User: The target is the prevent-host-death protein from Enterobacterales.

Target sequence: MNTISQKKARDLLSNPENFEGGLFITKNGISELFIQPVAEREREQADRNAERQAMALLKIAMLSKKDIMDGRKMTPEEALRRRRECRT

Starting binder: NEEEKITKEAFKIIIESLGKGYLYAVLKFLDFTKEILESPSTPKDIKEIVKEALKENIDGLYELVEEQIEKPKIRKEVNELLDELEALLN

Predicted structure:
Amino acid sequence: MNTISQKKARDLLSNPENFEGGLFITKNGISELFIQPVAEREREQADRNAERQAMALLKIAMLSKKDIMDGRKMTPEEALRRRRECRT
Amino acid sequence: NEEEKITKEAFKIIIESLGKGYLYAVLKFLDFTKEILESPSTPKDIKEIVKEALKENIDGLYELVEEQIEKPKIRKEVNELLDELEALLN
């Protein structure tokens, strides 16, 4: 965990690059603030969202595999009916 | 990268499922794929990963629909979804 004091953080504020990787800012030895460049935060959030989307696709795919293994097949006609009813 | 590997594995599983004649989760998967590609909030990186995986598999999906779905009306509805997905690859 990378930490610096509030006094040191003030010295660094003029250049956002000093906060790359994120820094915890202490007051009386207790971390009170976390500072990171906005572009870095946005990249991290996009990465987490991308991971969630990929995992959601995989989860849906694995449900299909489980249904086949359990012998739960439905007709294509039933599948389309459920799709029309559950589209949201 | 990890998202690419996960997405490719998901498409592989869906191809295998459709090859066994299972349509329900395949339709859910394709509908979610379409949502990902259509949404402006989808991160660009995952959108491109999904487009590439779809490009690699779309012809196989059309072939399997023809092979596994015998009723023409049902084939038409699934092909319409595939057509919508293919249009998003541009």
């Amino acid at each position: 965990m990378n930490t610096i004091s509030q006094k040191k953080a003030r010295d660094l504020l003029s250049n956002p690059e000093n906060f790359e990787g994120g820094l915890f800012i202490t007051k009386n030895g207790i971390s009170e603030l976390f500072i990171q460049p906005v572009a870095e935060r946005e990249r991290e959030q996009a990465d987490r969202n991308a991971e969630r989307q990929a995992m959601a696709l995989l989860k849906i795919a694995m449900l299909s595999k489980k249904d086949i293994m359990d012998g739960r097949k439905m007709t294509p006609e039933e599948a389309l009916r459920r799709r029309r009813e559950c589209r949201t | 990268n990890e998202e690419e590997k996960i997405t490719k594995e998901a498409f592989k599983i869906i191809i295998e499922s459709l090859g066994k004649g299972y349509l329900y989760a395949v339709l859910k998967f394709l509908d979610f794929t379409k949502e990902i590609l259509e949404s402006p909030s989808t991160p660009k990186d995952i959108k491109e990963i999904v487009k590439e995986a779809l490009k690699e598999n779309i012809d196989g999906l059309y072939e399997l629909v023809e092979e596994q779905i015998e009723k023409p009306k049902i084939r038409k509805e699934v092909n319409e979804l595939l057509d919508e997905l293919e249009a998003l690859l541009n």

Model: Every effect described here rests on a structure prediction model's score for the interface, so structures and outcomes alike are computed, not measured.

User: What does the binder mutation F32W do in the first round?

Model: It is computed to be unfavorable. It enlarges an aromatic side chain in helix 2, but neither the start nor this variant has a reliable pose on the target, so contacts cannot explain the loss.

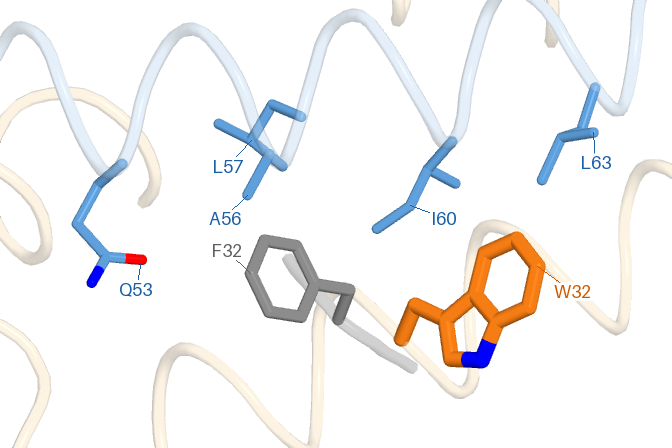
F32W, with the old side chain in gray, the new one in orange, and target Q53, A56, L57, I60 and L63 in blue. Throughout, dashed lines are the polar contacts of just the one model drawn; only those that persist from model to model count as bonds in the text.

User: How about I13W+L27D?

Model: This is a predicted loss against the start. Helix 1 gains a bulky ring, and helix 2 trades a hydrophobic side chain for a negative charge. The docking is uncertain, and either mutation could be responsible.

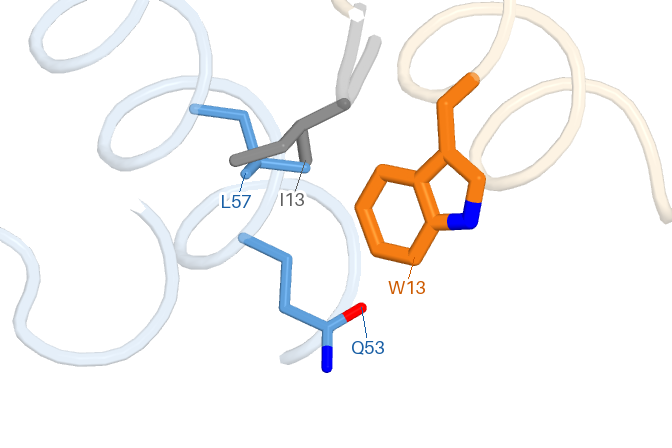
I13W, with the old binder laid onto the new pose, and target Q53 and L57.

User: And A10I+L27F?

Model: The pair is inferior to the start by the score. Both side chains stay hydrophobic but need more room. Without a trustworthy pose, it is unclear whether crowding is the cause.

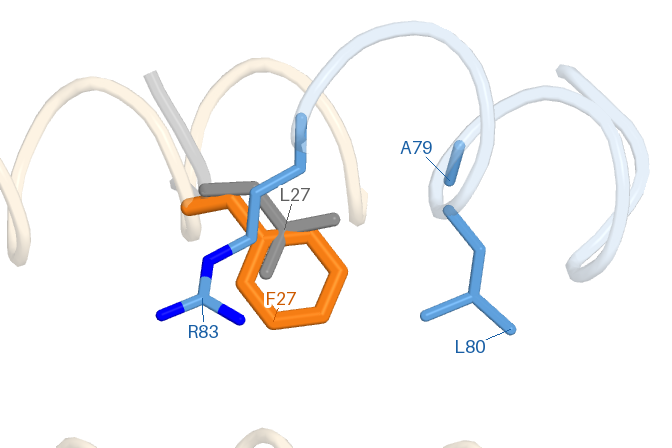
L27F with target A79, L80 and R83.

User: What happens with A10M+Y24E?

Model: This variant is expected to be a weaker binder than the start. A methyl group in helix 1 becomes a long, flexible chain, and an aromatic ring in helix 2 becomes an acid. There are no dependable contacts to compare.

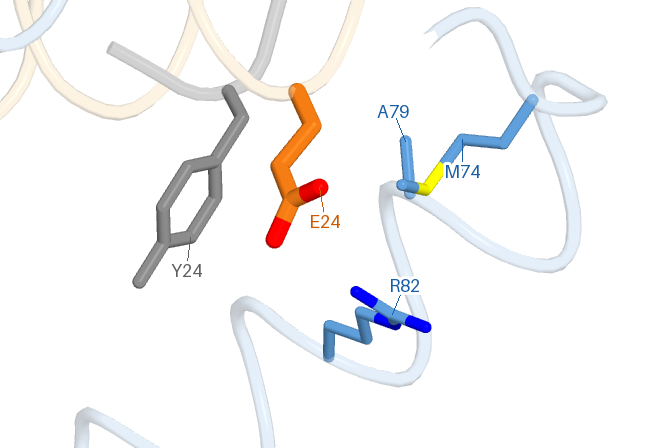
Y24E with target M74, A79 and R82.

User: What about I6V?

Model: It is computed to be about neutral, so the start stays. Valine keeps the branched, hydrophobic character of this helix 1 position with one carbon fewer, and the binder's placement remains unresolved.

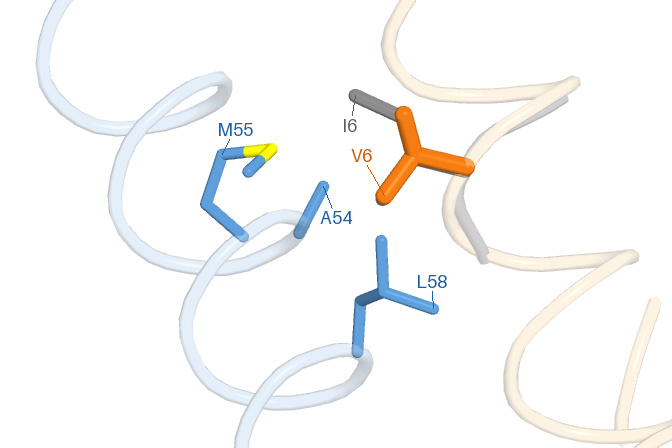
I6V with target A54, M55 and L58.

User: How does Y22M+D31A fare?

Model: It is predicted to destabilize the complex. The loop before helix 2 loses a ring and its hydroxyl, and helix 2 loses a carboxylate. Both side chains could form polar bonds, but the pose is too uncertain to identify partners.

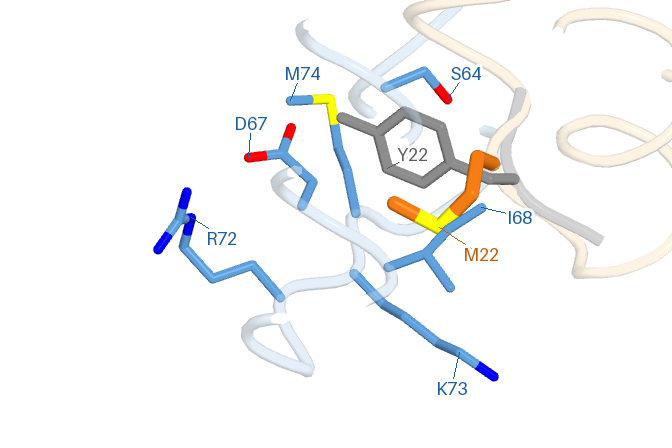
Y22M with target residues including S64, D67 and I68.

User: And I14V+Y24Q?

Model: Together they are computed to be unfavorable, again without a settled pose. Position 14 in helix 1 shrinks, and position 24 becomes a neutral amide. Both rounds that replace Y24 with a polar chain lose, which may mean its ring matters, though each includes another mutation.

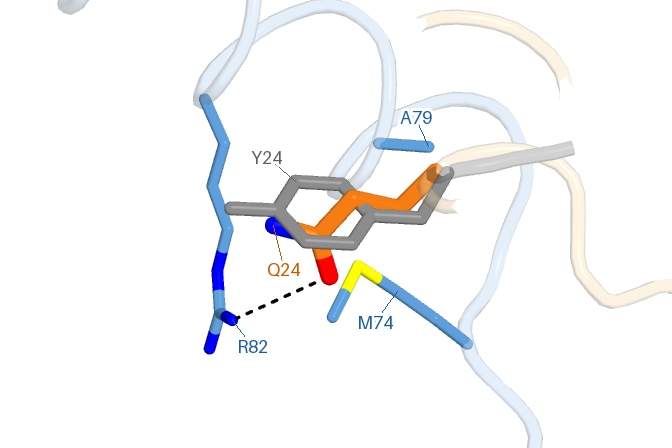
Y24Q with target M74, A79 and R82.

User: What does I13L do?

Model: It is inferior by the score, leaving the start as the best design so far. Leucine has the same size as isoleucine but branches farther from the backbone. The uncertain structures do not reveal why that matters.

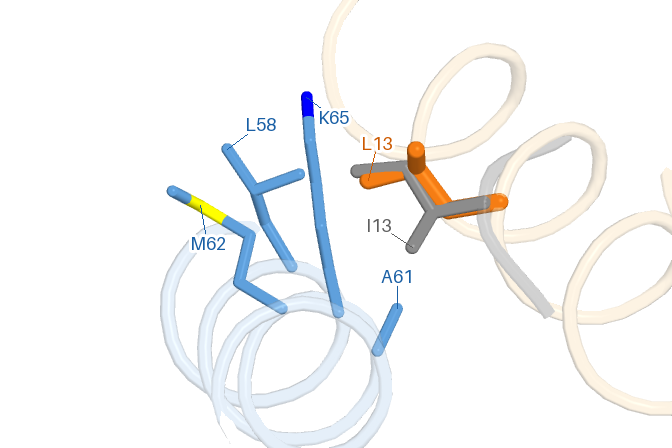
I13L with target L58, A61, M62 and K65.

User: What about E3N+I74H?

Model: This is a large predicted gain, and it becomes the best design so far. The binder now has a well-defined pose. Its N3, in helix 1, rests against target A54, while its H74, in helix 4, meets target E77 and L80.

Removing the acid at position 3 may ease repulsion from target D47 and E51, and histidine may suit the acidic target E77 better than isoleucine does. Both ideas are inferences, and neither mutation can be credited alone.

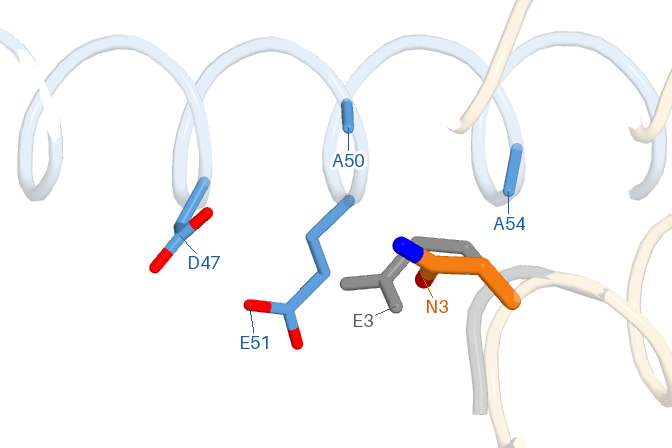
E3N with target D47, A50, E51 and A54.

User: On that design, what does A25H do?

Model: It is predicted to stabilize the complex and is carried forward. In helix 2, A25 touches only target S64. H25 keeps that contact, reaches target I60 and L63, and hydrogen-bonds to target D67. The ring probably fills space that alanine leaves empty, while its nitrogen offers the acid a polar partner.

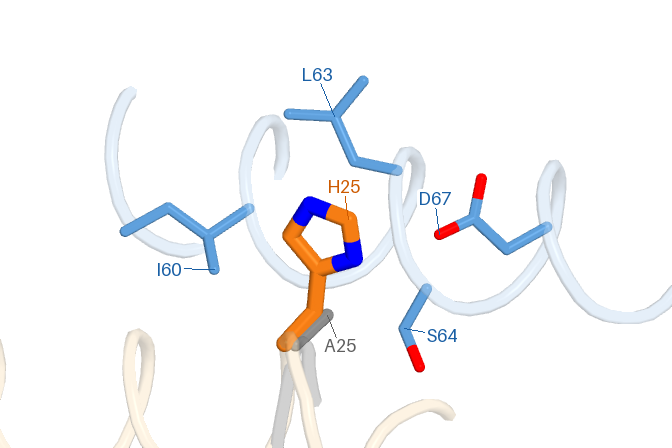
A25H with target I60, L63, S64 and D67.

User: How does E2R compare?

Model: It is about level with the best design so far by the score, and is not kept. E2, near the start of helix 1, has no consistent target partner, whereas R2 forms a salt bridge with target E51. An exposed ion pair may add little because water already solvates both charges well.

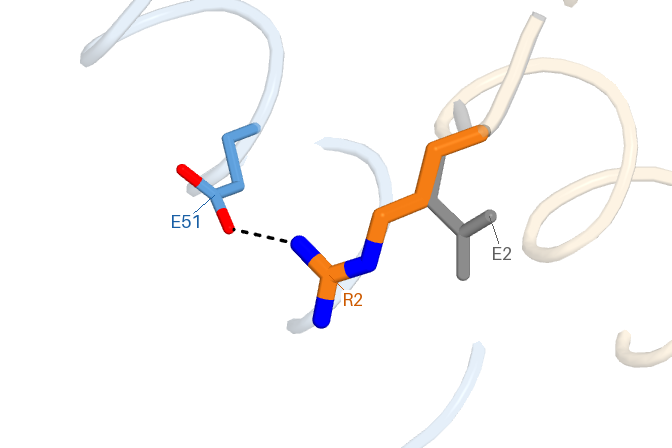
E2R with target E51.

User: And K20N+Y24F?

Model: The pair is computed to be neutral and is not adopted. K20, at the end of helix 1, lies against target I68, which the shorter N20 only grazes. F24 keeps the contacts of Y24 with target M74, A79 and R82, suggesting that the ring provides this packing without needing the hydroxyl.

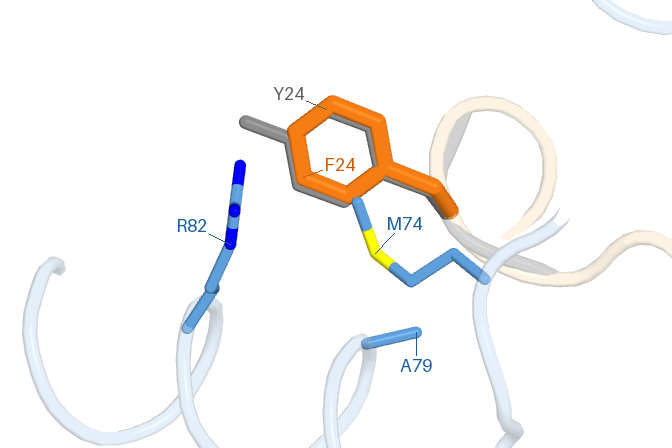
Y24F with target M74, A79 and R82.

User: What comes of F32Y+P43I?

Model: Predicted binding is about the same, so neither is retained. Y32 keeps the contacts of F32 with target A56, L57 and I60 and adds Q53. In the loop after helix 2, I43 still meets target A46 and A50 but loses the proline's contact with N49.

Elsewhere, binder N3 gains contact with target E51, and binder T42 hydrogen-bonds to target Q53. Binder D45 is no longer close to the like-charged target D47, but binder I46 loses target A54. These changes may offset one another.

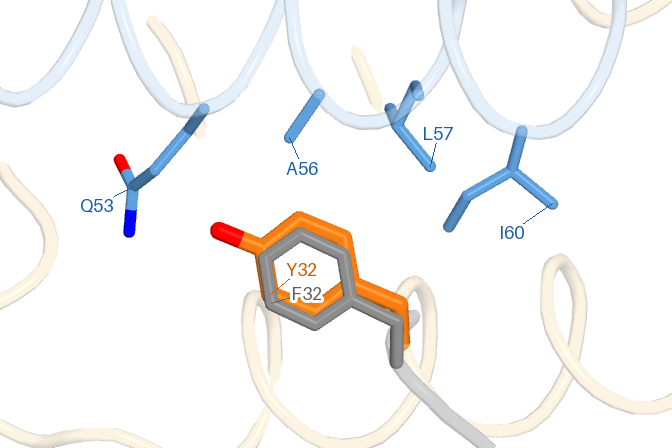
F32Y with target Q53, A56, L57 and I60.

User: What does H74T do?

Model: It brings no clear predicted gain or loss, so H74 stays. Threonine keeps the contacts with target E77 and L80, adds P76, and hydrogen-bonds to that same E77. Binder I69 and K71 also come against target P76 and E77, respectively. The extra contacts bring no evident benefit, but the position seems to accept either polar side chain.

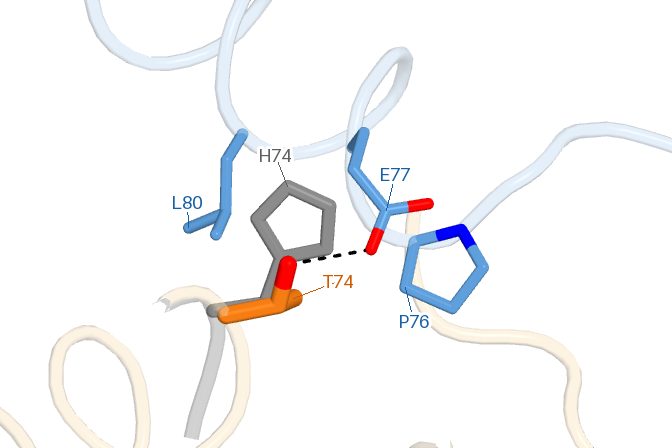
H74T with target P76, E77 and L80.

User: How about F29L?

Model: It is expected to bind about equally well, and F29 remains. The helix 2 ring spans target L57, I60 and A61, while leucine reaches only L57. Binder E9 gains a contact with target L58, which might compensate, or a smaller hydrophobic side chain may simply be enough.

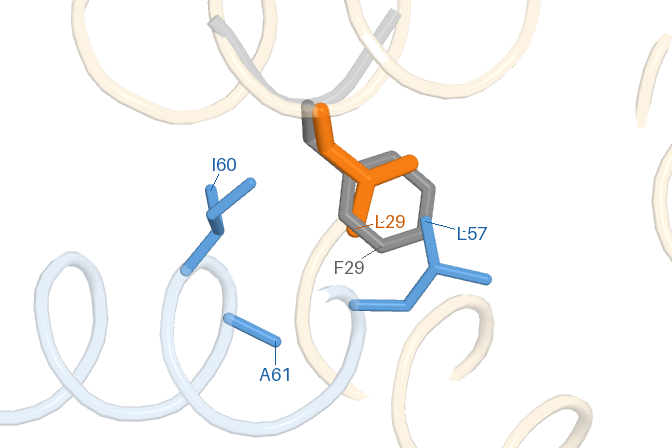
F29L with target L57, I60 and A61.

User: And I6F+I14M?

Model: The score is essentially unchanged, so the best design so far stands. I6 sits against target A54, M55 and L58, and F6 keeps only M55 and L58. M14 touches target A61 just as I14 does, and binder E9 again picks up target L58. This face of helix 1 appears to tolerate other hydrophobic shapes without profiting from added bulk.

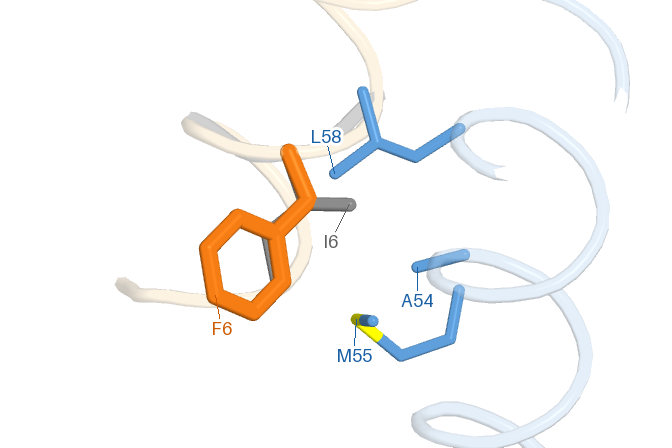
I6F with target A54, M55 and L58.

User: Which design is best overall, and what does this target want from a binder?

Model: The best is the start with E3N+A25H+I74H. It has a confidently modelled interface and is expected to be a much stronger binder than the start.

Its sequence: NENEKITKEAFKIIIESLGKGYLYHVLKFLDFTKEILESPSTPKDIKEIVKEALKENIDGLYELVEEQIEKPKHRKEVNELLDELEALLN

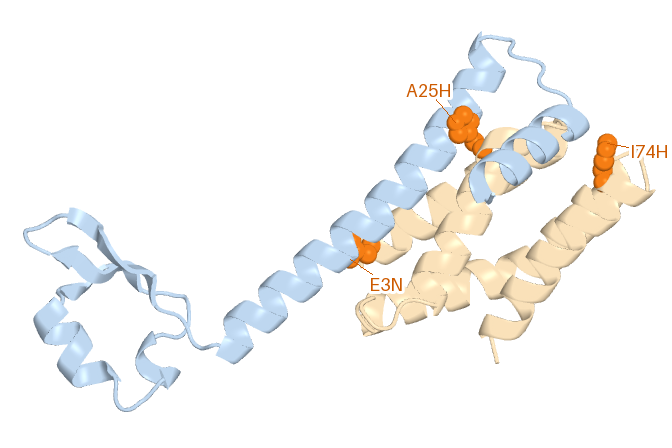
The whole final complex, with the target in pale blue, the binder in pale orange, and side chains that differ from the start as orange spheres.

The predictions favor hydrophobic cover along the target helix from A54 to A61. Binder I6, A10, I13 and I14 supply it from helix 1, and F29, F32 and I36 from helix 2. Binder L23, Y24 and L27 cover a second patch around target M74, A79 and L80, with either tyrosine or phenylalanine serving at position 24.

Around this packing, the predictions favor polar side chains matched to the target's. The clearest case is histidine at binder position 25, which adds both packing and a hydrogen bond to target D67. Binder Y22 also bonds to that acid, and binder S17 to target S64. Salt bridges join binder D31 to target R83 and R87, and binder E77 to target R84. Asparagine at binder position 3 is favored in combination with histidine or threonine at 74.

The predictions argue against F32W and I13L, each unfavorable alone in the starting design. They also caution against enlarging binder A10, making Y24 a polar chain, or replacing Y22, L27 or D31, though that evidence comes from paired mutations with uncertain poses. Extra polar bonds at binder positions 2 and 74 bring no predicted gain, so an added contact is not by itself a reason to keep a mutation.